Interviewer: The target is an ElaA family protein, with this sequence: MNWKTLDFEQLTARELYLILRARSAVFVVEQSHVHLDPDGRDETGTHVFAAEDMSRSMPVLAYARIHEGDAEDPEVVVDKILTSPLRRGDGTAHALIERVLAVTAERWPGRRVRLTAPVSLRGFYEAFGFRKTEGPFLEHGMPYIGLTRKSRQPRETSGANNAQFAPGESATTYELL

The starting minibinder is: NDDDDGGRRYVTADVLLASMRRKLQEVEDEAAGGDDDDDAAKLARAERIVRRRLAALETLERDGDELVLVQ

Computed backbone of the complex, before any changes:
């Protein structure tokens, strides 16, 4: 898989189209949630995604959006997290979150990382060091929680957990990842 | 008698579970008694959605989360 980390201005028109198409396919169509998914925050976001041949029907295999915080809300926020339905249960979601956390550590060292997720994914995110800090609350009939991860020292080798995120680890436990 | 917390409203997880269990029963009853084959795929999809929501709400109970913010 070919990973890219691009700010909005660095995306080609085709990359942006395929990202928005993947988000529509997963969040609007698959999850049956009618909403305006392009929410005005893409232009200031960092886009992390894996893609294969751009000529295929869903070439974006994994995607997340990262927002730098500001003085009033200094946490790094990750949202719009998805994997292609064709890449569920095979370690792709683990690779996505590892990449996102590497990006956040490199670009915003020392910052806490926050996201929201369905409660069923709590265990998946806790394996990366996230802890529940908000909720539960209802979003579109589904219970969600807020999760926050404290900054970790870069390049710590005490993280033997890196080997524990091999493909298949998330397959049997977590829907939609 | 909503919780007066700056416009925030909470319900108990037990209320949500009971409501979703009733919804599941309604969908199952409709599928069992229905004579309209054109609606079979629609009912199967509705059942999958309800079962997903129920499983997620049961996770709240397992985790000891008693109150759920709805607003």
């Amino acid at each position: 898989m070919n990973w890219k980390t691009l700010d909005f201005e660095q995306l080609t028109a085709r990359e942006l189209y395929l990202i928005l198409r993947a988000r529509s396919a997963v969040f609007v169509v698959e999850q049956s949630h009618v909403h305006l998914d392009p929410d005005g925050r893409d232009e200031t976001g960092t886009h992390v995604f894996a893609a294969e041949d751009m000529s295929r029907s869903m070439p974006v295999l994994a995607y997340a959006r990262i927002h730098e915080g500001d003085a009033e809300d200094p946490e790094v926020v990750v949202d719009k997290i998805l994997t292609s339905p064709l890449r569920r249960g095979d370690g792709t979601a683990h690779a996505l979150i590892e990449r996102v956390l590497a990006v956040t550590a490199e670009r915003w060292p020392g910052r806490r990382v926050r996201l929201t997720a369905p409660v069923s994914l709590r265990g998946f995110y806790e394996a990366f060091g996230f802890r529940k800090t908000e909720g539960p609350f209802l979003e579109h009939g589904m219970p969600y929680i807020g999760l926050t991860r404290k900054s970790r020292q870069p390049r710590e080798t005490s993280g033997a957990n890196n080997a524990q995120f091999a493909p298949g680890e998330s397959a049997t436990t977590y829907e939609l990842l | 008698n909503d919780d007066d917390d700056g416009g925030r409203r909470y319900v108990t997880a037990d209320v949500l579970l009971a409501s979703m269990r009733r919804k599941l029963q309604e969908v199952e009853d409709e599928a069992a008694g229905g004579d309209d084959d054109d609606d079979a795929a629609k009912l199967a999809r509705a059942e999958r959605i309800v079962r997903r929501r129920l499983a997620a709400l049961e996770t709240l109970e397992r985790d000891g989360d008693e109150l759920v913010l709805v607003q």

All structures here are predicted, and every binding outcome is computed from them rather than measured. What happens with the binder changes A56G and V68E?

Designer: That mutant is predicted to bind far more weakly. In the starting design, our reference, binder Ala56 rests against target Met142 and Pro143, and binder Val68 against target Pro136, Phe137 and Leu138. The mutant has no reliable placement. Glycine may loosen the helix and glutamate may suit that nonpolar patch poorly, but their effects can't be separated.

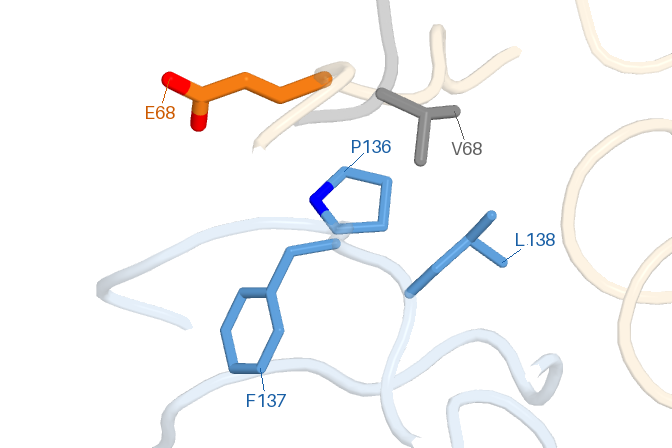
V68E beside target Pro136, Phe137 and Leu138, with the old side chain gray, the new one orange and target residues blue. Each close-up shows one of several predicted models, with close polar atoms joined by dashes; the discussion ignores those that don't recur across predictions.

Interviewer: What about L60A?

Designer: Predicted binding is greatly reduced. Leu60, on the binder's second helix, sits against target Val119, Pro136 and Pro143. Alanine is probably too short to fill that hydrophobic space, and the binder's position becomes uncertain.

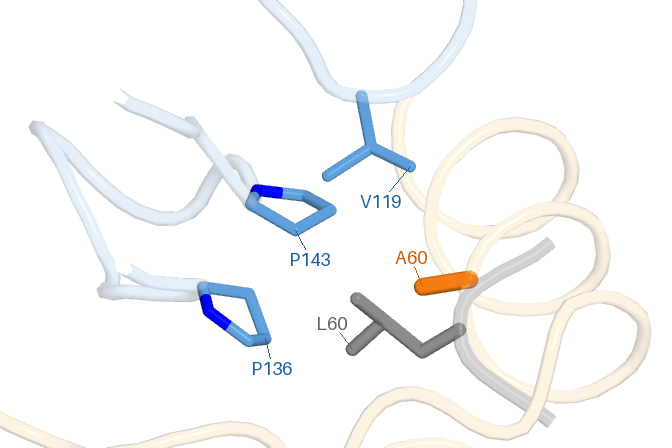
L60A with target Val119, Pro136 and Pro143.

Interviewer: And L60I?

Designer: It is computed to be strongly unfavorable too, with no dependable bound arrangement. Isoleucine matches leucine in size and is also hydrophobic, but it branches nearer the backbone. That suggests shape matters against those three target residues.

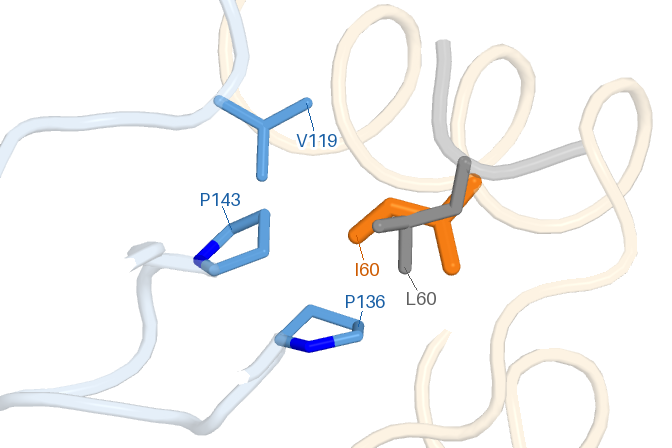
L60I with target Val119, Pro136 and Pro143.

Interviewer: How do G34D and R53H fare together?

Designer: The pair is predicted to bind much more weakly. Binder Gly34 lies in a loop without lasting target contact, whereas binder Arg53 hydrogen-bonds to the backbone of target His140 and lies along Gly141 and Met142. Histidine may lack the reach for that target loop, though the mutant can't be placed reliably and G34D could contribute.

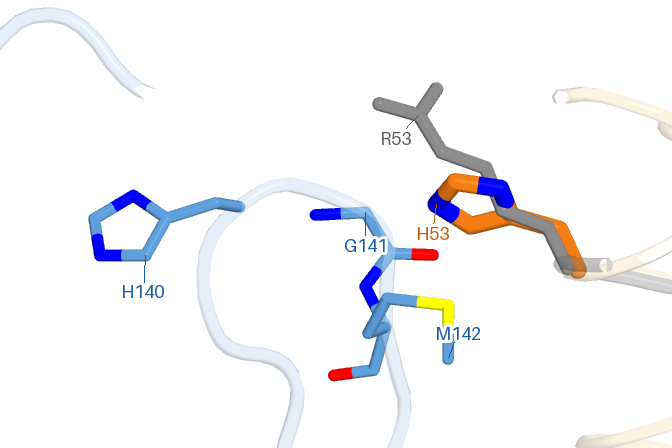
R53H overlaid on the reference pose, near target His140, Gly141 and Met142.

Interviewer: What does L60A do alongside L67Y?

Designer: Predicted binding is again sharply reduced. Binder Leu67 only grazes target Pro136, and no clear docking emerges for the mutant. A larger ring at 67 evidently doesn't make up for shortening binder Leu60.

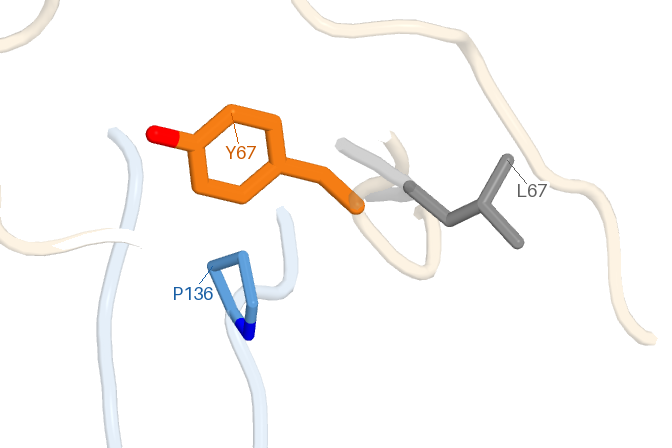
L67Y overlaid on the reference pose, near target Pro136.

Interviewer: What about M20N?

Designer: This mutant is predicted to bind more tightly, and it becomes the reference. Position 20 is in the binder's first helix, where neither methionine nor asparagine keeps contact with the target, so the contacts don't explain the gain.

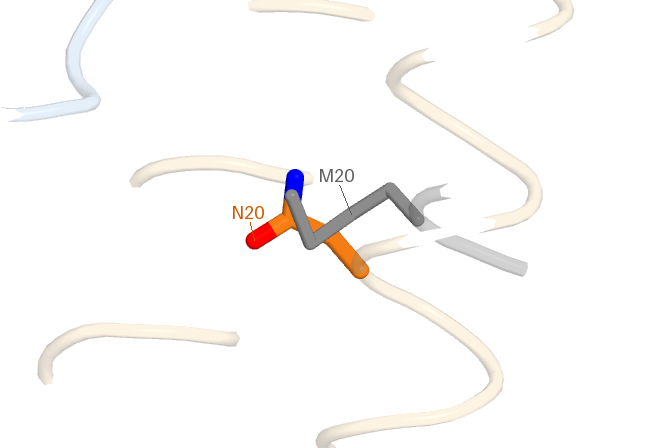
M20N, with no target residue close enough to draw.

Interviewer: How about L60N, L69F and V70I?

Designer: Together they are computed to be highly unfavorable. In the reference, binder Leu69 forms backbone hydrogen bonds with target Pro136 and Leu138 and touches Phe137, while binder Val70 touches target Leu138. The mutant's contacts are uncertain. Putting polar asparagine in binder Leu60's hydrophobic site is a plausible cause, but it isn't isolated here.

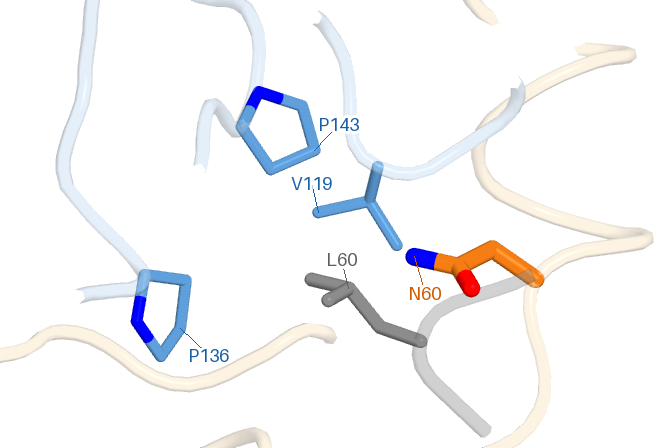
L60N with target Val119, Pro136 and Pro143.

Interviewer: And R53L with D63S?

Designer: That mutant is predicted to bind far more weakly, and it finds no convincing position on the target. Leucine's side chain cannot replace the hydrogen bond from binder Arg53 to target His140. Binder Asp63 only brushes target Arg122, so I suspect the lost arginine more, without being able to separate the two.

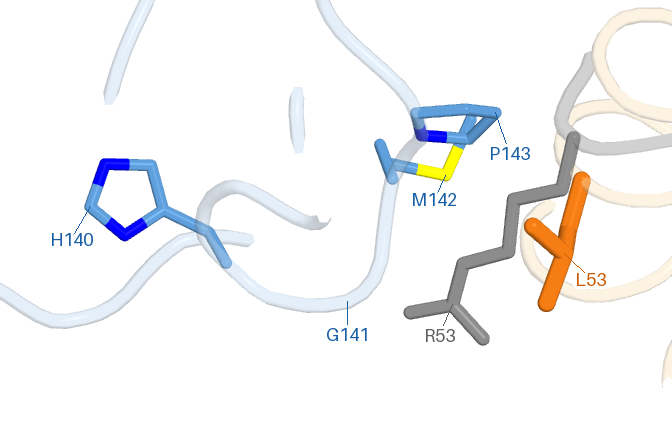
R53L with target His140, Gly141, Met142 and Pro143.

Interviewer: What does A56Q do?

Designer: Predicted binding is reduced. In this reference, binder Ala56 touches only target Pro143. Glutamine keeps that contact and adds hydrogen bonds to the backbones of target Val119 and Ser120 and to the Ser120 side chain. Binder Arg52 also gains contact with target Met142, but binder Arg53 loses its bond to target His140. The rearrangement may cost more than the new bonds return.

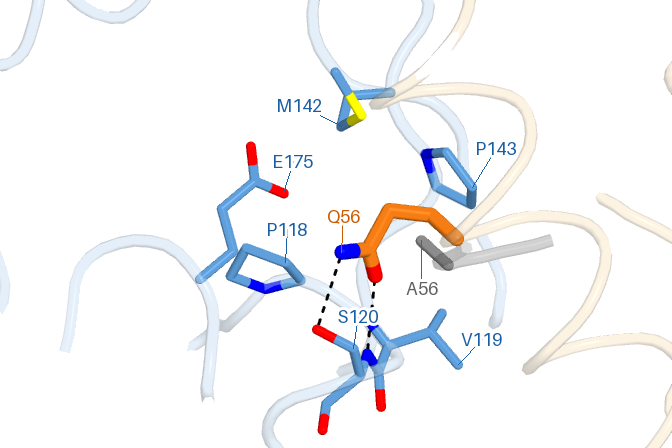
A56Q with target Pro118, Val119, Ser120, Met142, Pro143 and Glu175.

Interviewer: And A56V?

Designer: It is computed to be strongly unfavorable. Valine adds contacts with target Ser120 and Met142 to the one with Pro143, yet binder Arg53 again loses its bond to target His140. Valine offers no side-chain hydrogen bonds in exchange and is less suited to a helix, which may explain why it fares worse than glutamine.

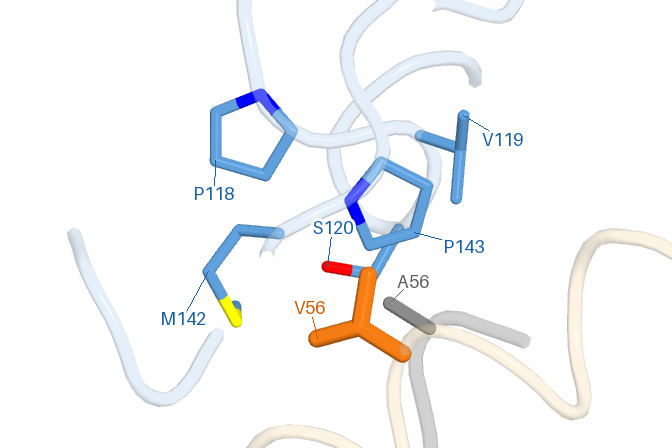
A56V with target Pro118, Val119, Ser120, Met142 and Pro143.

Interviewer: What comes of R53I, A56M and D65L?

Designer: Predicted binding is greatly reduced, with no trustworthy model of the complex. The new nonpolar side chains can make neither binder Arg53's hydrogen bond nor binder Asp65's salt bridge to target Lys132, and methionine adds bulk beside target Pro143. Any of these could contribute.

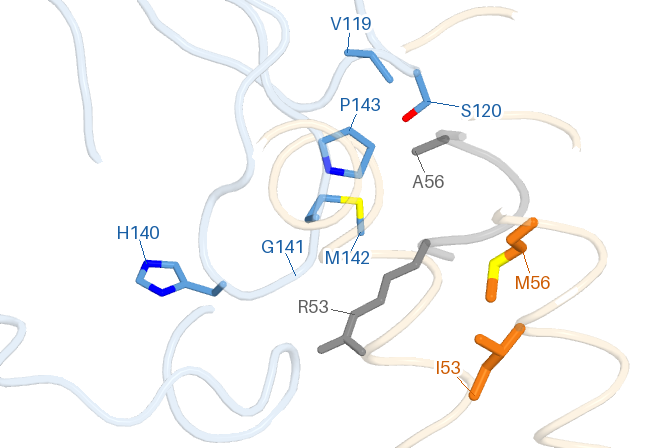
R53I and A56M overlaid on the reference pose, near target Val119, Ser120 and His140 through Pro143.

Interviewer: How about L16V with D65E?

Designer: This pair is predicted to bind much more weakly. Binder Val16 still touches target Leu138, and binder Glu65 still touches target Pro136, but the salt bridge to target Lys132 is gone despite the conserved charge.

The binder's second strand also rearranges. The backbone bond to target Pro136 passes from binder Leu69 to Val68, and binder Leu67 takes over Val68's packing against target Pro136 and Leu138. The strand seems to slip into a poorer alignment, though either change could be responsible.

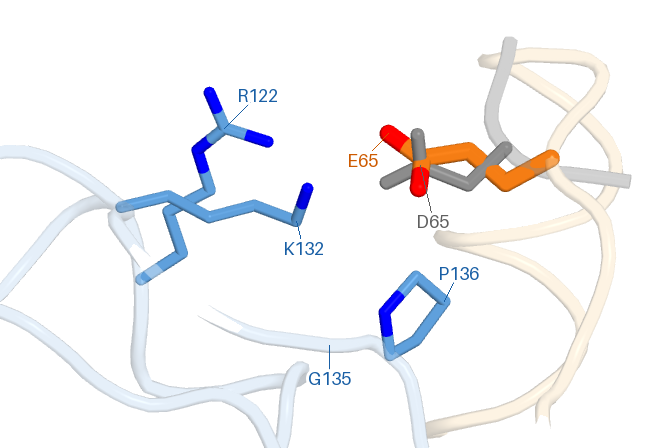
D65E with target Arg122, Lys132, Gly135 and Pro136.

Interviewer: What about A56L, L57T and L60F?

Designer: The combination is computed to be very unfavorable. All three original binder residues meet target Pro143. Enlarging two while making the third smaller and more polar probably spoils the fit around that ring, but the mutant's placement is too uncertain to show how.

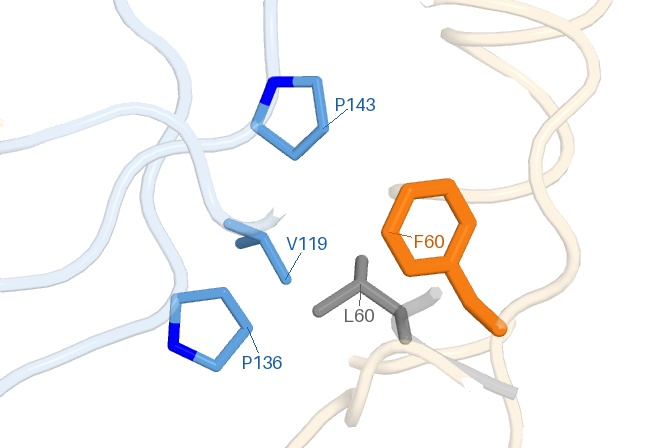
L60F with target Val119, Pro136 and Pro143.

Interviewer: And R52H with L69N?

Designer: Predicted binding is reduced. Binder His52 stays against target Glu175, with a hydrogen bond replacing arginine's salt bridge. Binder Asn69 keeps both backbone bonds and the contact with target Phe137, although a polar amide is probably a poorer partner than leucine for that ring. Neither change can be blamed alone.

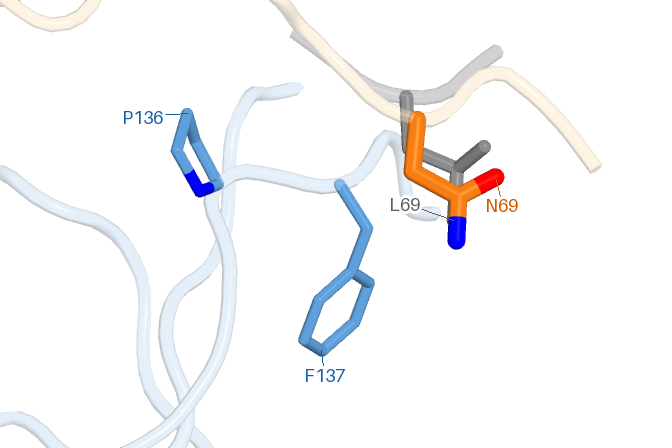
L69N with target Pro136 and Phe137.

Interviewer: What do I49V and R52V do?

Designer: Predicted binding is improved, so both join M20N in the reference. Binder residue 49 shifts its contact from target Ser32 to Gln31. Binder Val52 gives up the salt bridge and instead nestles against target Met142, Glu175 and Leu176, while binder Val70 loses touch with target Leu138. The salt bridge appears dispensable, and nonpolar packing may replace it, though the gain belongs to the pair.

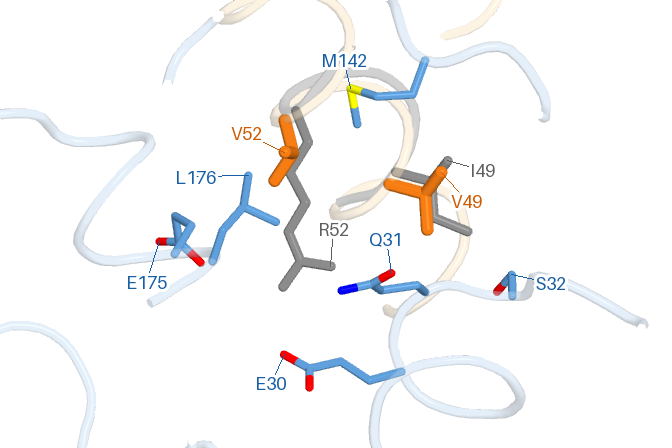
R52V and I49V with target Glu30, Gln31, Ser32, Met142, Glu175 and Leu176.

Interviewer: How do R45Q, A56Q and T59I fare?

Designer: This mutant is predicted to bind more tightly, and all three changes are kept. In the reference, binder Arg45 touches target Val29, whereas glutamine there hydrogen-bonds to the backbones of target Val29 and Glu30. Binder Gln56 again bonds to target Val119 and Ser120, and it lies against Ser120, Met142 and Pro143. Binder Ile59 keeps threonine's contact with target Val119 and adds Ser120. Two contacts go: binder Val49 with target Gln31, and binder Arg53 with target Met142.

Since A56Q alone is unfavorable in the earlier reference, either its value depends on its neighbors or the other two changes outweigh its cost.

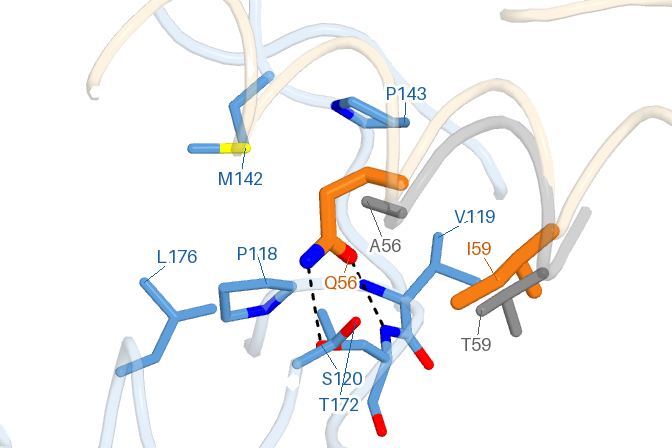
A56Q and T59I with target Pro118, Val119, Ser120, Met142, Pro143, Thr172 and Leu176.

Interviewer: Which design is best overall?

Designer: That one, carrying M20N, R45Q, I49V, R52V, A56Q and T59I. It is predicted to bind far more tightly than the start, and its interface is modelled with confidence.

Its sequence is: NDDDDGGRRYVTADVLLASNRRKLQEVEDEAAGGDDDDDAAKLAQAERVVRVRLAQLEILERDGDELVLVQ

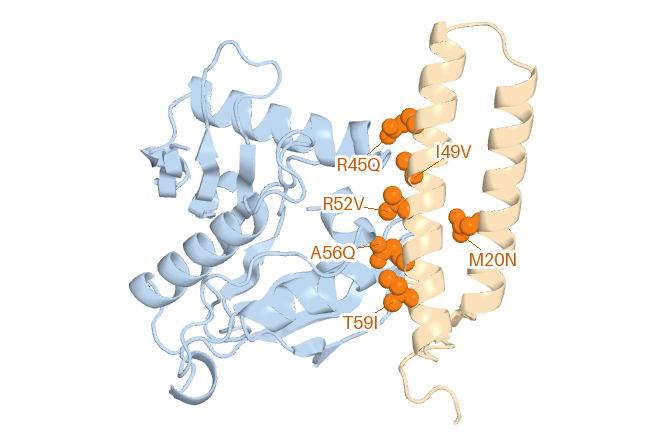
The final complex, with the target pale blue, the binder pale orange and side chains that differ from the start as orange spheres.

Interviewer: So what does this target want from a binder?

Designer: The predictions favor a closely fitted hydrophobic center. The clearest case is binder Leu60 against target Val119, Pro136 and Pro143, flanked by binder Leu57 and Ile59. They also favor a binder strand whose Leu69 backbone pairs with target Pro136 and Leu138, with nonpolar binder Val68, Leu69 and Leu16 covering that stretch of the target.

Around that center, they favor polar side chains that reach the target's backbone. Binder Arg53 bonds to a target loop, at His140 initially and Gly141 in the final design. Binder Gln45 reaches target Val29 and Glu30, and binder Gln56 reaches target Val119 and Ser120, though both glutamines are supported only in combination. A small nonpolar valine serves at binder position 52, beside target Met142. Binder Asp65 stays against target Pro136, although its salt bridge is absent from the final model.

The predictions argue against shrinking or reshaping binder Leu60 and against valine at 56. Less directly, they discourage replacing binder Arg53, putting polar side chains at 68 or 69, or shifting the strand. Extra contacts alone don't ensure tighter predicted binding, so each gain has to be weighed against what its neighbors lose.